Student: What is the target?

Tutor: A DUF2442 domain-containing protein from Microvirgula, possibly just one domain of it. The site is mainly a patch of strands with exposed hydrophobic side chains, bordered by loops and helical residues.

Student: The target sequence is MRIQFRLFQSQSTGTPPMTAKLTKVLPLTGKRLIVGFADGVSATVWLDRIDGPHDERFAALVDTALFRAARVDNDRVVWPNGASLAGELLYAQATRRPHTGS

The starting design, a 94-residue minibinder, is MRKRLSELSDEEIDDFMYDYAGRMLREVFSDEEGKVLEKFFERFLKKAKEEGKGYTFFFQDVYEFVEDYLEKNGDKKEDKLELLDEFIKRFFSQ

Folding the sequences together gives this model.
């Protein structure tokens, strides 16, 4: 079930949410990425838990060699087969407050 | 003011990475495990340097090796992998 990541309606602390450029990515086993951003934010993000693209290019990332070839390109994580994730999506995930999901 | 990684020379980055890997070994593993793992980490650092792709290769190699090692030998796999994630995230925050 898709729970909206739009729960950022926010209890903003008086400053608009900051964003920053994606600068680093480390693809790891279990379809997860460790990502880093220019403002010093970093986080672990699991592809299976992101409510993002579900096309055949992402399905192909079960191939470990393909998944491990992730790199940063122009504020995106990109894979050689053309799959990509926007840095802003990953940043929103990285700065979201954890809360109990059902 | 402390230097950022982007401001370090190649030699300073090498020194930083050897120190960082040593801290990782001491904080995640026992002294005895660390002695066993040290040569693998040294090999992975050398490989990352020789391939010129930065130290992302080092952390990938380390994580995959440690995951296999812990699967065979450890009861605290999740705890140690969480510590590795924290080390990598700390590195990425530099």
């Amino acid at each position: 079930m898709r729970i909206q990541f739009r729960l950022f309606q926010s209890q903003s602390t008086g400053t608009p949410p900051m964003t920053a450029k994606l600068t680093k990515v480390l693809p790891l086993t279990g379809k997860r990425l460790i990502v880093g951003f220019a403002d010093g934010v970093s986080a672990t993000v699991w592809l299976d838990r992101i409510d993002g693209p579900h096309d055949e290019r992402f399905a192909a990332l079960v191939d470990t060699a393909l998944f491990r070839a992730a790199r940063v390109d122009n504020d995106r994580v990109v894979w050689p087969n053309g799959a990509s994730l926007a840095g802003e999506l990953l940043y929103a995930q990285a700065t979201r407050r954890p809360h109990t999901g059902s | 003011m402390r230097k950022r990684l982007s401001e370090l020379s190649d030699e300073e980055i090498d020194d930083f990475m050897y120190d960082y890997a040593g801290r990782m070994l001491r904080e995640v593993f026992s002294d005895e495990e660390g002695k066993v793992l040290e040569k693998f980490f040294e090999r992975f650092l050398k490989k990352a340097k020789e391939e010129g792709k930065g130290y992302t290769f080092f952390f990938q190699d380390v994580y995959e090796f440690v995951e296999d090692y812990l699967e065979k030998n450890g009861d605290k796999k999740e705890d140690k992998l969480e510590l590795l994630d924290e080390f990598i995230k700390r590195f990425f925050s530099q």

How do they meet?

Tutor: The binder's third and fourth helices lie across target Leu26 and Ile34, with target Arg32 and Arg68 nearby. Every structure and outcome here comes from computation, with no laboratory measurement. Each round edits the binder and is compared with the incumbent, the best design so far.

Student: Round 1 changes aspartate 15 to asparagine, valine 62 to asparagine and isoleucine 88 to alanine. What happens?

Tutor: Predicted binding is reduced, and the variant has no reliable placement. Ile88 rests on target Leu26 and Ile34, which alanine may be too short to cover. The other positions have no steady target contact, though a polar residue at 62 could disturb the fold.

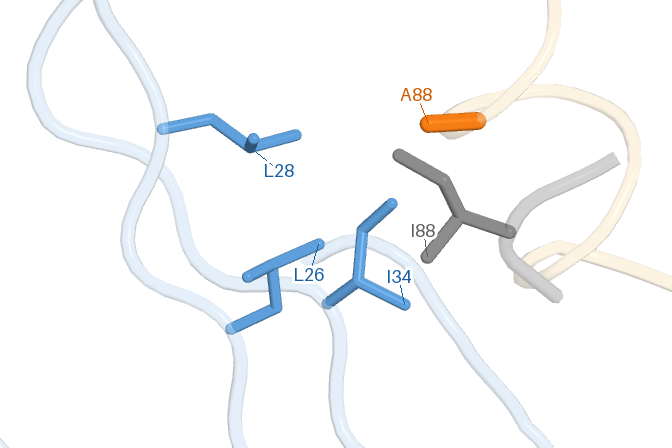
Isoleucine 88 to alanine near target Leu26, Leu28 and Ile34, with the old side chain gray, the new orange and the target blue. Each close-up shows one of several predicted models, with close polar atoms joined by dashes; the discussion ignores those that don't recur across predictions.

Student: Round 2 takes glutamine 60 to tryptophan and glutamate 64 to aspartate.

Tutor: The modelled interaction gets weaker, and the pose becomes uncertain. Gln60 hydrogen-bonds to the backbone of target Pro27 and Arg68, while Glu64 forms a salt bridge with that arginine. Either edit could disrupt these polar links.

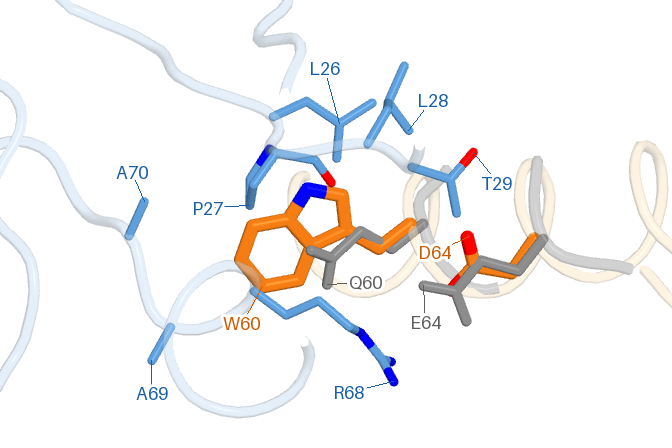
Glutamine 60 to tryptophan and glutamate 64 to aspartate, near target Pro27 and Arg68.

Student: What about round 3, glutamate 64 to glutamine and isoleucine 88 to tryptophan?

Tutor: The pair is computed to be unfavorable, with no dependable pose. Glutamine lacks the charge for the bridge to target Arg68, and tryptophan may crowd target Leu26 and Ile34.

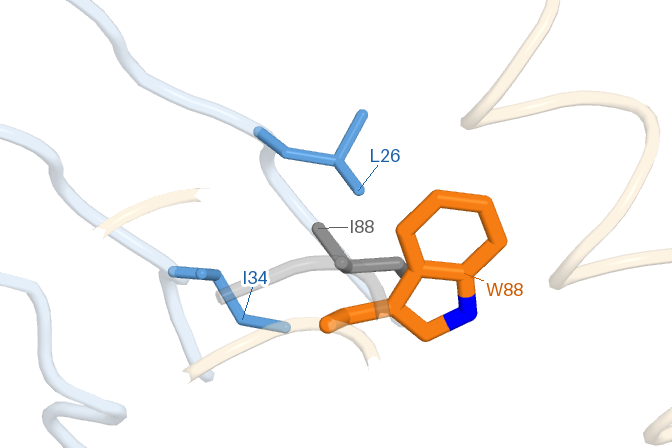
Isoleucine 88 to tryptophan beside target Leu26 and Ile34.

Student: Round 4 pairs glutamine 60 to tryptophan with lysine 89 to proline.

Tutor: The modelled interface deteriorates, leaving the placement in doubt. Lys89 lies against target Ser42 and Ala43, and its backbone hydrogen-bonds to that serine. Proline could distort this helix, so the tryptophan cannot be judged separately.

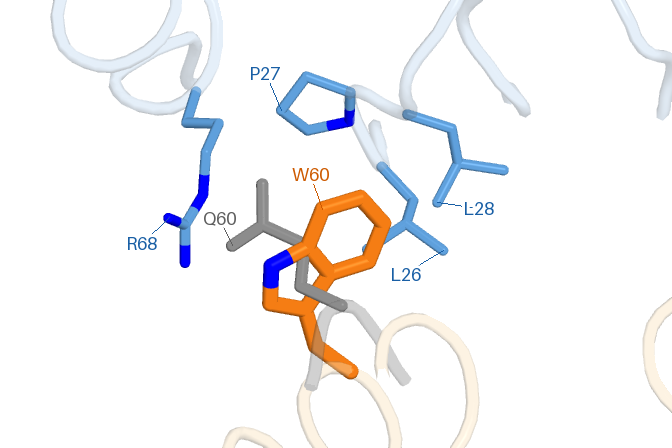
Glutamine 60 to tryptophan near target Leu26, Pro27 and Arg68.

Student: And round 5, aspartate 85 to glycine with phenylalanine 92 to alanine?

Tutor: Predicted binding is reduced, with no convincing pose. Phe92 spans target Lys24 to Leu26 and Ile34 to Gly36, and Asp85 touches that same isoleucine. Removing the ring probably leaves a gap, while glycine may loosen the helix.

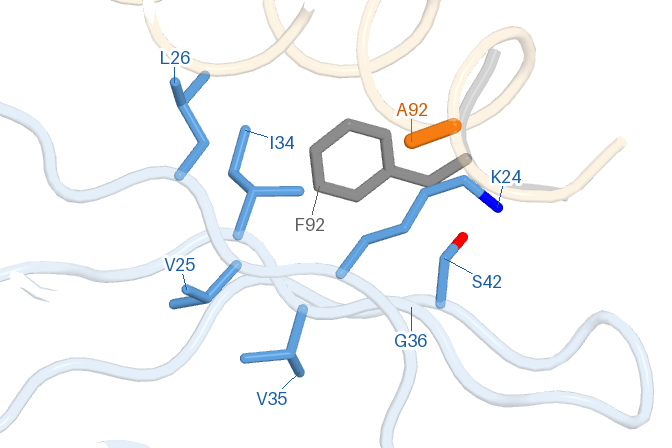
Phenylalanine 92 to alanine over target Lys24, Leu26, Ile34 and Gly36.

Student: Round 6 brings glutamine 60 to tyrosine, glutamate 86 to asparagine and arginine 90 to glutamate.

Tutor: These give a weaker modelled interaction and an unresolved pose. Only Gln60 has steady target contacts, and tyrosine may not reproduce its hydrogen bonds. The other edits could act through the fourth helix.

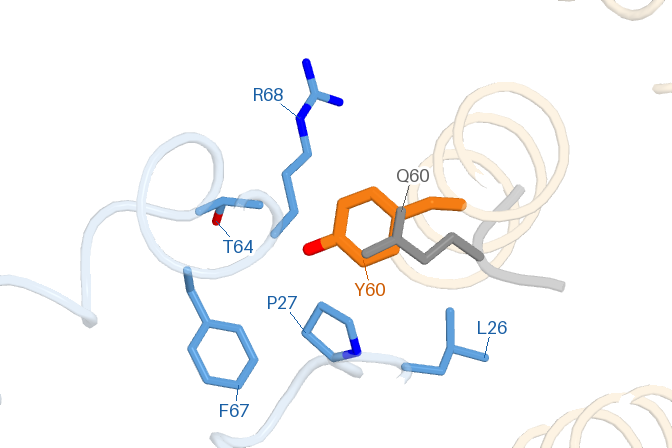
Glutamine 60 to tyrosine near target Pro27, Thr64, Phe67 and Arg68.

Student: How does round 7 fare, with glutamine 60 to tryptophan and tyrosine 63 to arginine?

Tutor: It is computed to be unfavorable, and no trustworthy pose emerges. Tyr63 covers target Leu28 and hydrogen-bonds to target Arg32. An arginine there would bring like charges together, a plausible cause, though position 60 changes too.

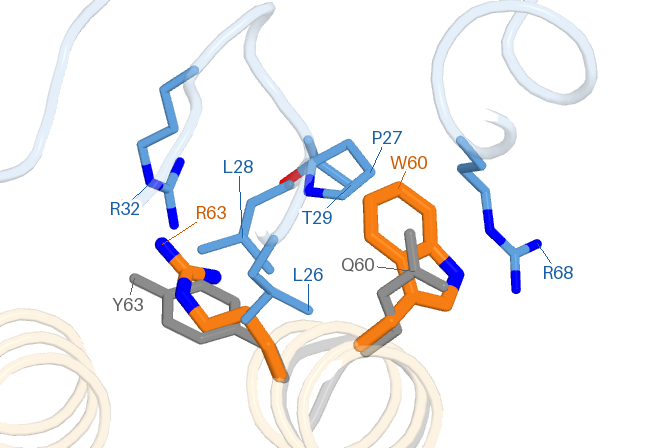
Glutamine 60 to tryptophan and tyrosine 63 to arginine, near target Leu28 and Arg32.

Student: Round 8 is aspartate 85 to glutamate and phenylalanine 92 to tyrosine.

Tutor: Predicted binding is essentially unchanged, so the starting design remains the incumbent. Glu85 trades contact with target Ile34 for a salt bridge to target Arg32 and a hydrogen bond to target Thr44. Tyr92 keeps much of the ring's packing but loses target Val35, Gly36 and the backbone bond to Lys24. Gains and losses may cancel.

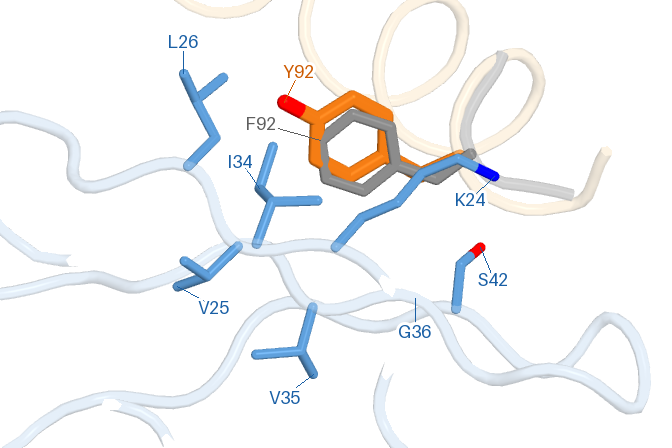
Phenylalanine 92 to tyrosine over target Lys24, Leu26 and Ile34.

Student: Round 9 combines aspartate 14 to isoleucine, glutamine 60 to tryptophan and serine 93 to alanine.

Tutor: Predicted binding is greatly improved, and all three edits enter the new incumbent. Trp60 exchanges glutamine's hydrogen bonds for broad packing on target Pro27, Leu28, Thr29, Thr64, Phe67 and Arg68. Ala93 rests on target Gly40, giving up serine's bonds to target Gly40 and Ser42. Ile14 makes no steady contact.

Elsewhere, binder Ile13 reaches target Lys24, and binder Tyr55 engages target Val25 and Leu26, while Glu64's salt bridge and Phe92's backbone bond disappear. Burying the large ring may explain the gain, but no edit is isolated. Tryptophan's earlier setbacks may reflect its companion edits.

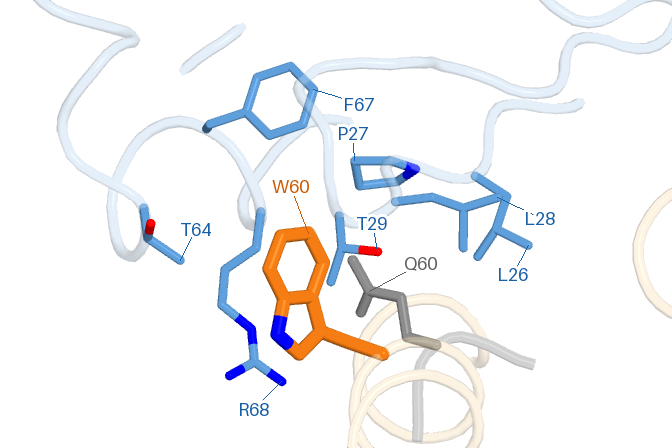
Glutamine 60 to tryptophan among target Pro27, Leu28, Thr64, Phe67 and Arg68.

Student: Round 10 changes glutamate 7 to isoleucine and alanine 93 to glycine.

Tutor: The modelled interface deteriorates. Position 7 has no steady target contact either way. Without the methyl group that meets target Gly40, Gly93 only grazes that residue and target Ser42, and it may fray the helix end.

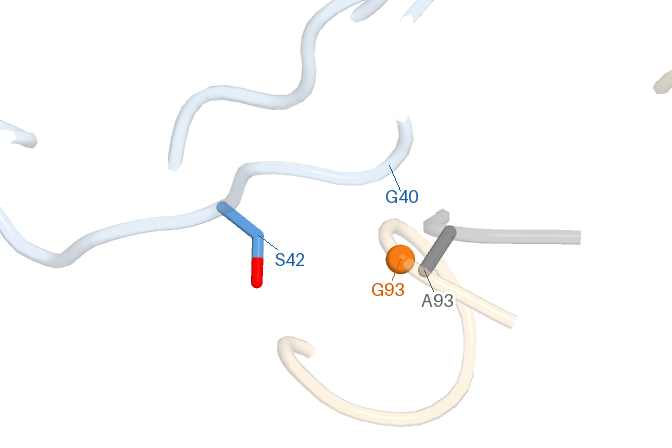
Alanine 93 to glycine beside target Gly40 and Ser42.

Student: What of round 11, leucine 8 to methionine, serine 9 to asparagine and glutamate 51 to lysine?

Tutor: The modelled interaction gets weaker. None of these positions steadily touches the target, before or after. Binder Phe92 slips off target Gly36, but the contacts do not explain why.

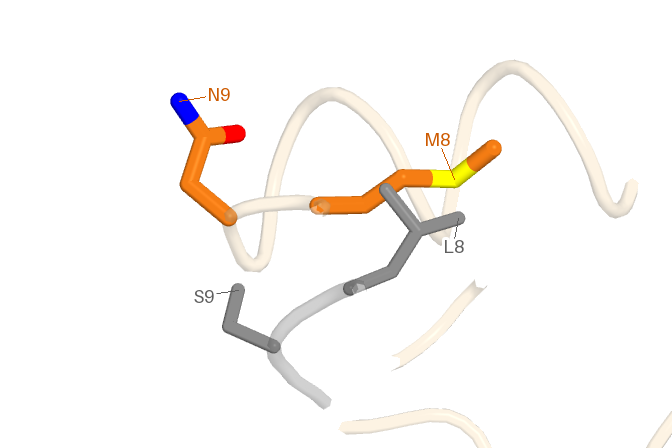
Leucine 8 to methionine and serine 9 to asparagine, with no target residue close enough to draw.

Student: Round 12 has serine 6 to aspartate, glutamate 67 to alanine and phenylalanine 92 to leucine.

Tutor: Predicted binding is sharply reduced, with no reliable pose. Ser6 touches target Thr23, Glu67 hydrogen-bonds to target Thr29, and Phe92 covers the strands. Alanine cannot make that side-chain bond, and leucine lacks the ring's flat face, so several losses may add up.

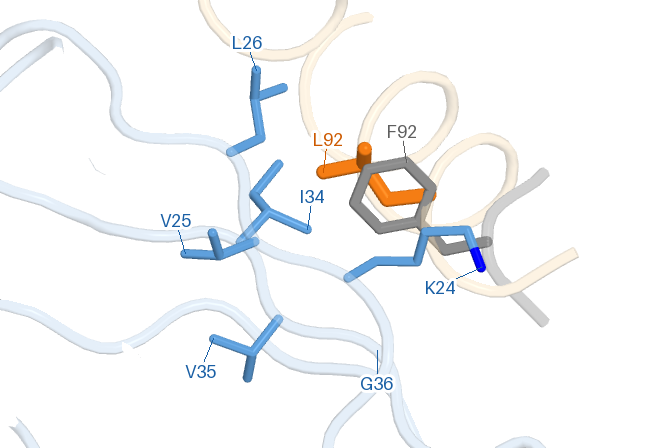
Phenylalanine 92 to leucine over target Lys24, Leu26, Ile34 and Gly36.

Student: And round 13, phenylalanine 57 to lysine with lysine 89 to methionine?

Tutor: The modelled interface deteriorates severely. Phe57 leans on target Arg68, whereas Lys57 makes no steady contact, perhaps through repulsion. Met89 loses lysine's hydrogen bonds to target Ser42 and Thr44 and only brushes the strands.

The binder shifts and gains contacts, including an Asp10 salt bridge to target Lys24. However, Trp60 leaves target Thr64 and Phe67, and binder Asp61 loses its bridge to target Arg68.

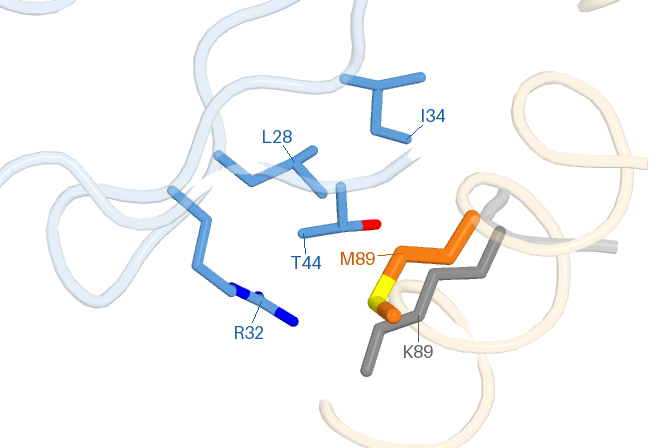
Lysine 89 to methionine near target Leu28, Arg32, Ile34 and Thr44.

Student: Round 14 takes tryptophan 60 to isoleucine, lysine 80 to tyrosine and isoleucine 88 to valine.

Tutor: The set is computed to be highly unfavorable, and the placement becomes uncertain. Lys80 has no steady target contact. The other edits shrink side chains, probably leaving less cover for target Pro27 and Phe67 at position 60, and for target Leu26 and Ile34 at 88.

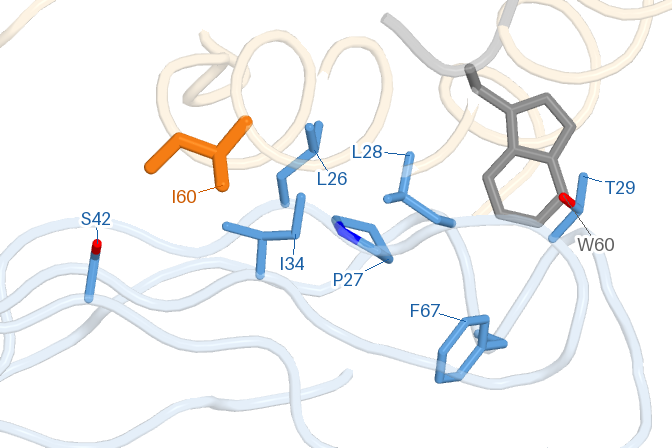
Tryptophan 60 to isoleucine near target Pro27, Leu28 and Phe67.

Student: Round 15 is tyrosine 55 to leucine and tryptophan 60 to glutamine.

Tutor: The modelled interaction gets much weaker, without a credible pose. Tyr55 lies on target Lys24 and Leu26 and hydrogen-bonds to the backbone of target Val25. Leucine has no hydroxyl, and glutamine offers less surface than tryptophan. Either loss could matter.

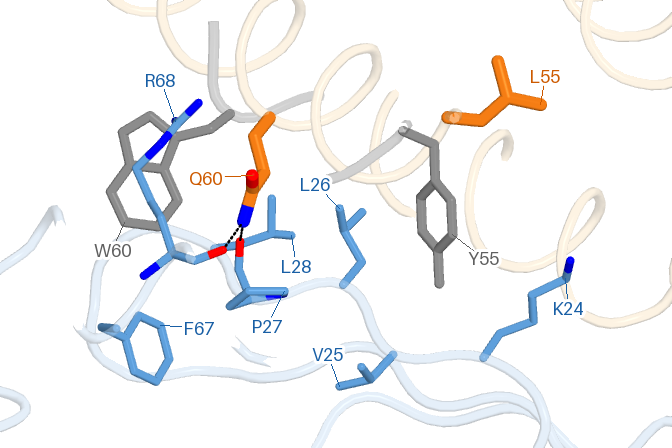
Tryptophan 60 to glutamine and tyrosine 55 to leucine, along target Lys24 to Leu28.

Student: What happens in round 16, with leucine 5 to valine and glutamate 33 to aspartate?

Tutor: Predicted binding is improved, and both edits join the incumbent. Val5, like the leucine, only skims target Lys24, and position 33 has no steady contact in either form. The contacts leave this gain unexplained.

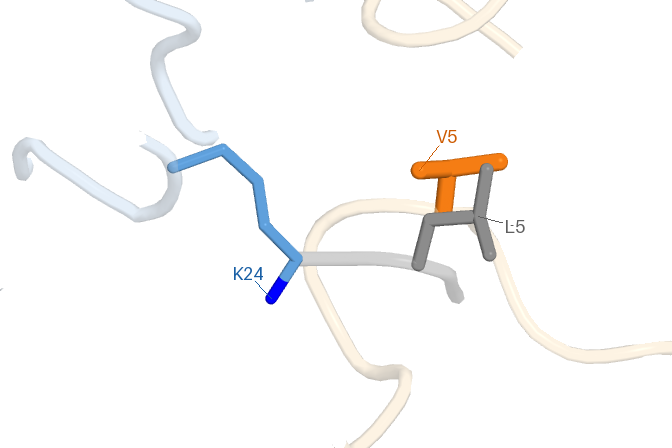
Leucine 5 to valine near target Lys24.

Student: Round 17 changes glutamate 42 to arginine, glutamate 64 to aspartate and aspartate 85 to glutamate.

Tutor: Predicted binding is greatly reduced. Binder Arg42 makes no steady contact, and Asp64 gains only a glancing one with target Arg68. Asp85 already bridges to target Arg32 in this incumbent; Glu85 keeps that bridge but moves from target Ile34 to Leu28.

Binder Thr56 loses target Pro27, and Trp60 loses target Thr29 and Thr64. That lost packing may matter, but glutamate 85 appears without net harm in round 8, so it cannot simply take the blame.

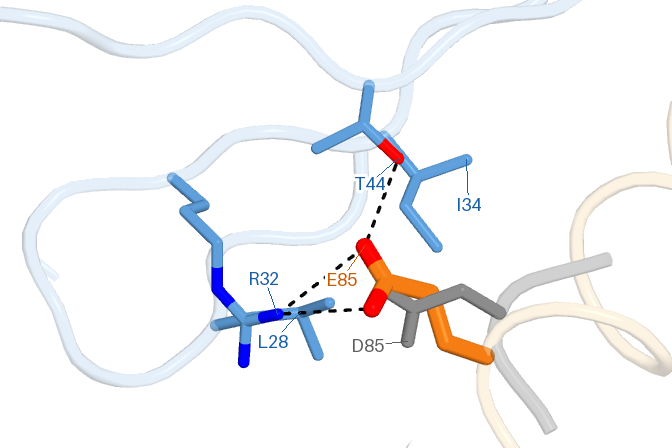
Aspartate 85 to glutamate near target Leu28, Arg32, Ile34 and Thr44.

Student: Round 18 pairs threonine 56 to isoleucine with aspartate 61 to asparagine.

Tutor: The modelled interface improves, and both edits are kept. Thr56 touches target Leu26 and Pro27, while Ile56 touches only the proline. Asn61 gives up the salt bridge to target Arg68. A more hydrophobic neighbor may suit the proline, though the contacts alone do not explain the gain.

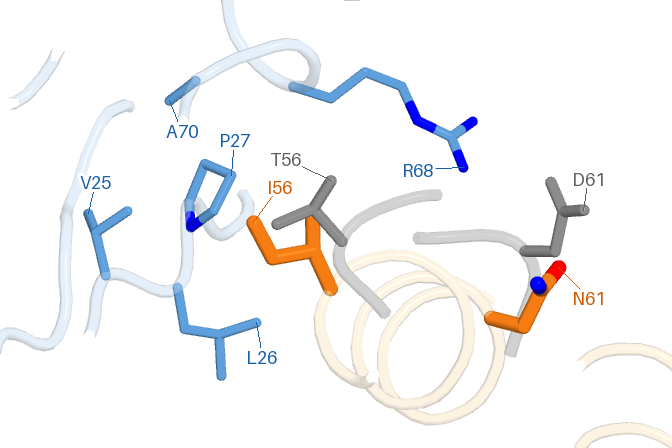
Threonine 56 to isoleucine and aspartate 61 to asparagine, near target Pro27 and Arg68.

Student: Which design is best overall?

Tutor: This incumbent, carrying the edits of rounds 9, 16 and 18. Its predicted binding is greatly improved over the start, and its interface is confidently modelled.

Its sequence is MRKRVSELSDEEIIDFMYDYAGRMLREVFSDEDGKVLEKFFERFLKKAKEEGKGYIFFFWNVYEFVEDYLEKNGDKKEDKLELLDEFIKRFFAQ

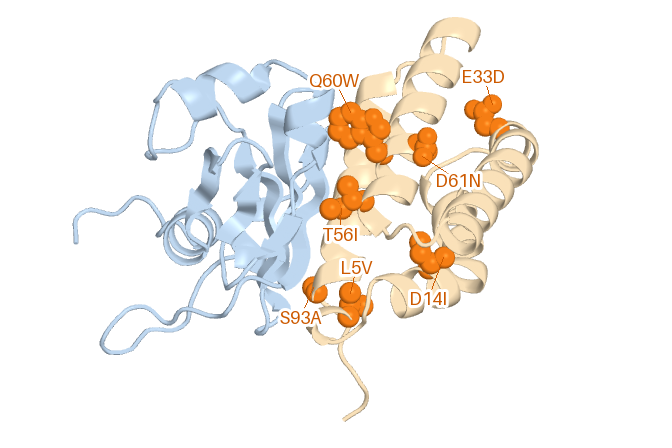
The final complex, with the target pale blue, the binder pale orange and side chains that differ from the start as orange spheres.

Student: So what does this target want from a binder?

Tutor: The predictions favor broad hydrophobic coverage. Binder Trp60 sits among target Pro27, Leu28, Thr64, Phe67 and Arg68, with binder Ile56 also on the proline. An aromatic ring at 92, with Phe59 and Ile88, covers the patch around target Leu26 and Ile34, and binder Tyr63 covers target Leu28.

Around that core, they favor polar partners: Tyr55 for the backbone of target Val25, Glu67 for target Thr29, Asp85 for target Arg32 and Lys89 for target Ser42. A salt bridge to target Arg68 appears dispensable.

Because edits come in groups, the cautions are inferences. The predictions disfavor shrinking Trp60, Ile88 or Phe92, enlarging Ile88 to tryptophan, putting proline or glycine in the fourth helix, and placing positive charges at 57 or 63, opposite the target's arginines.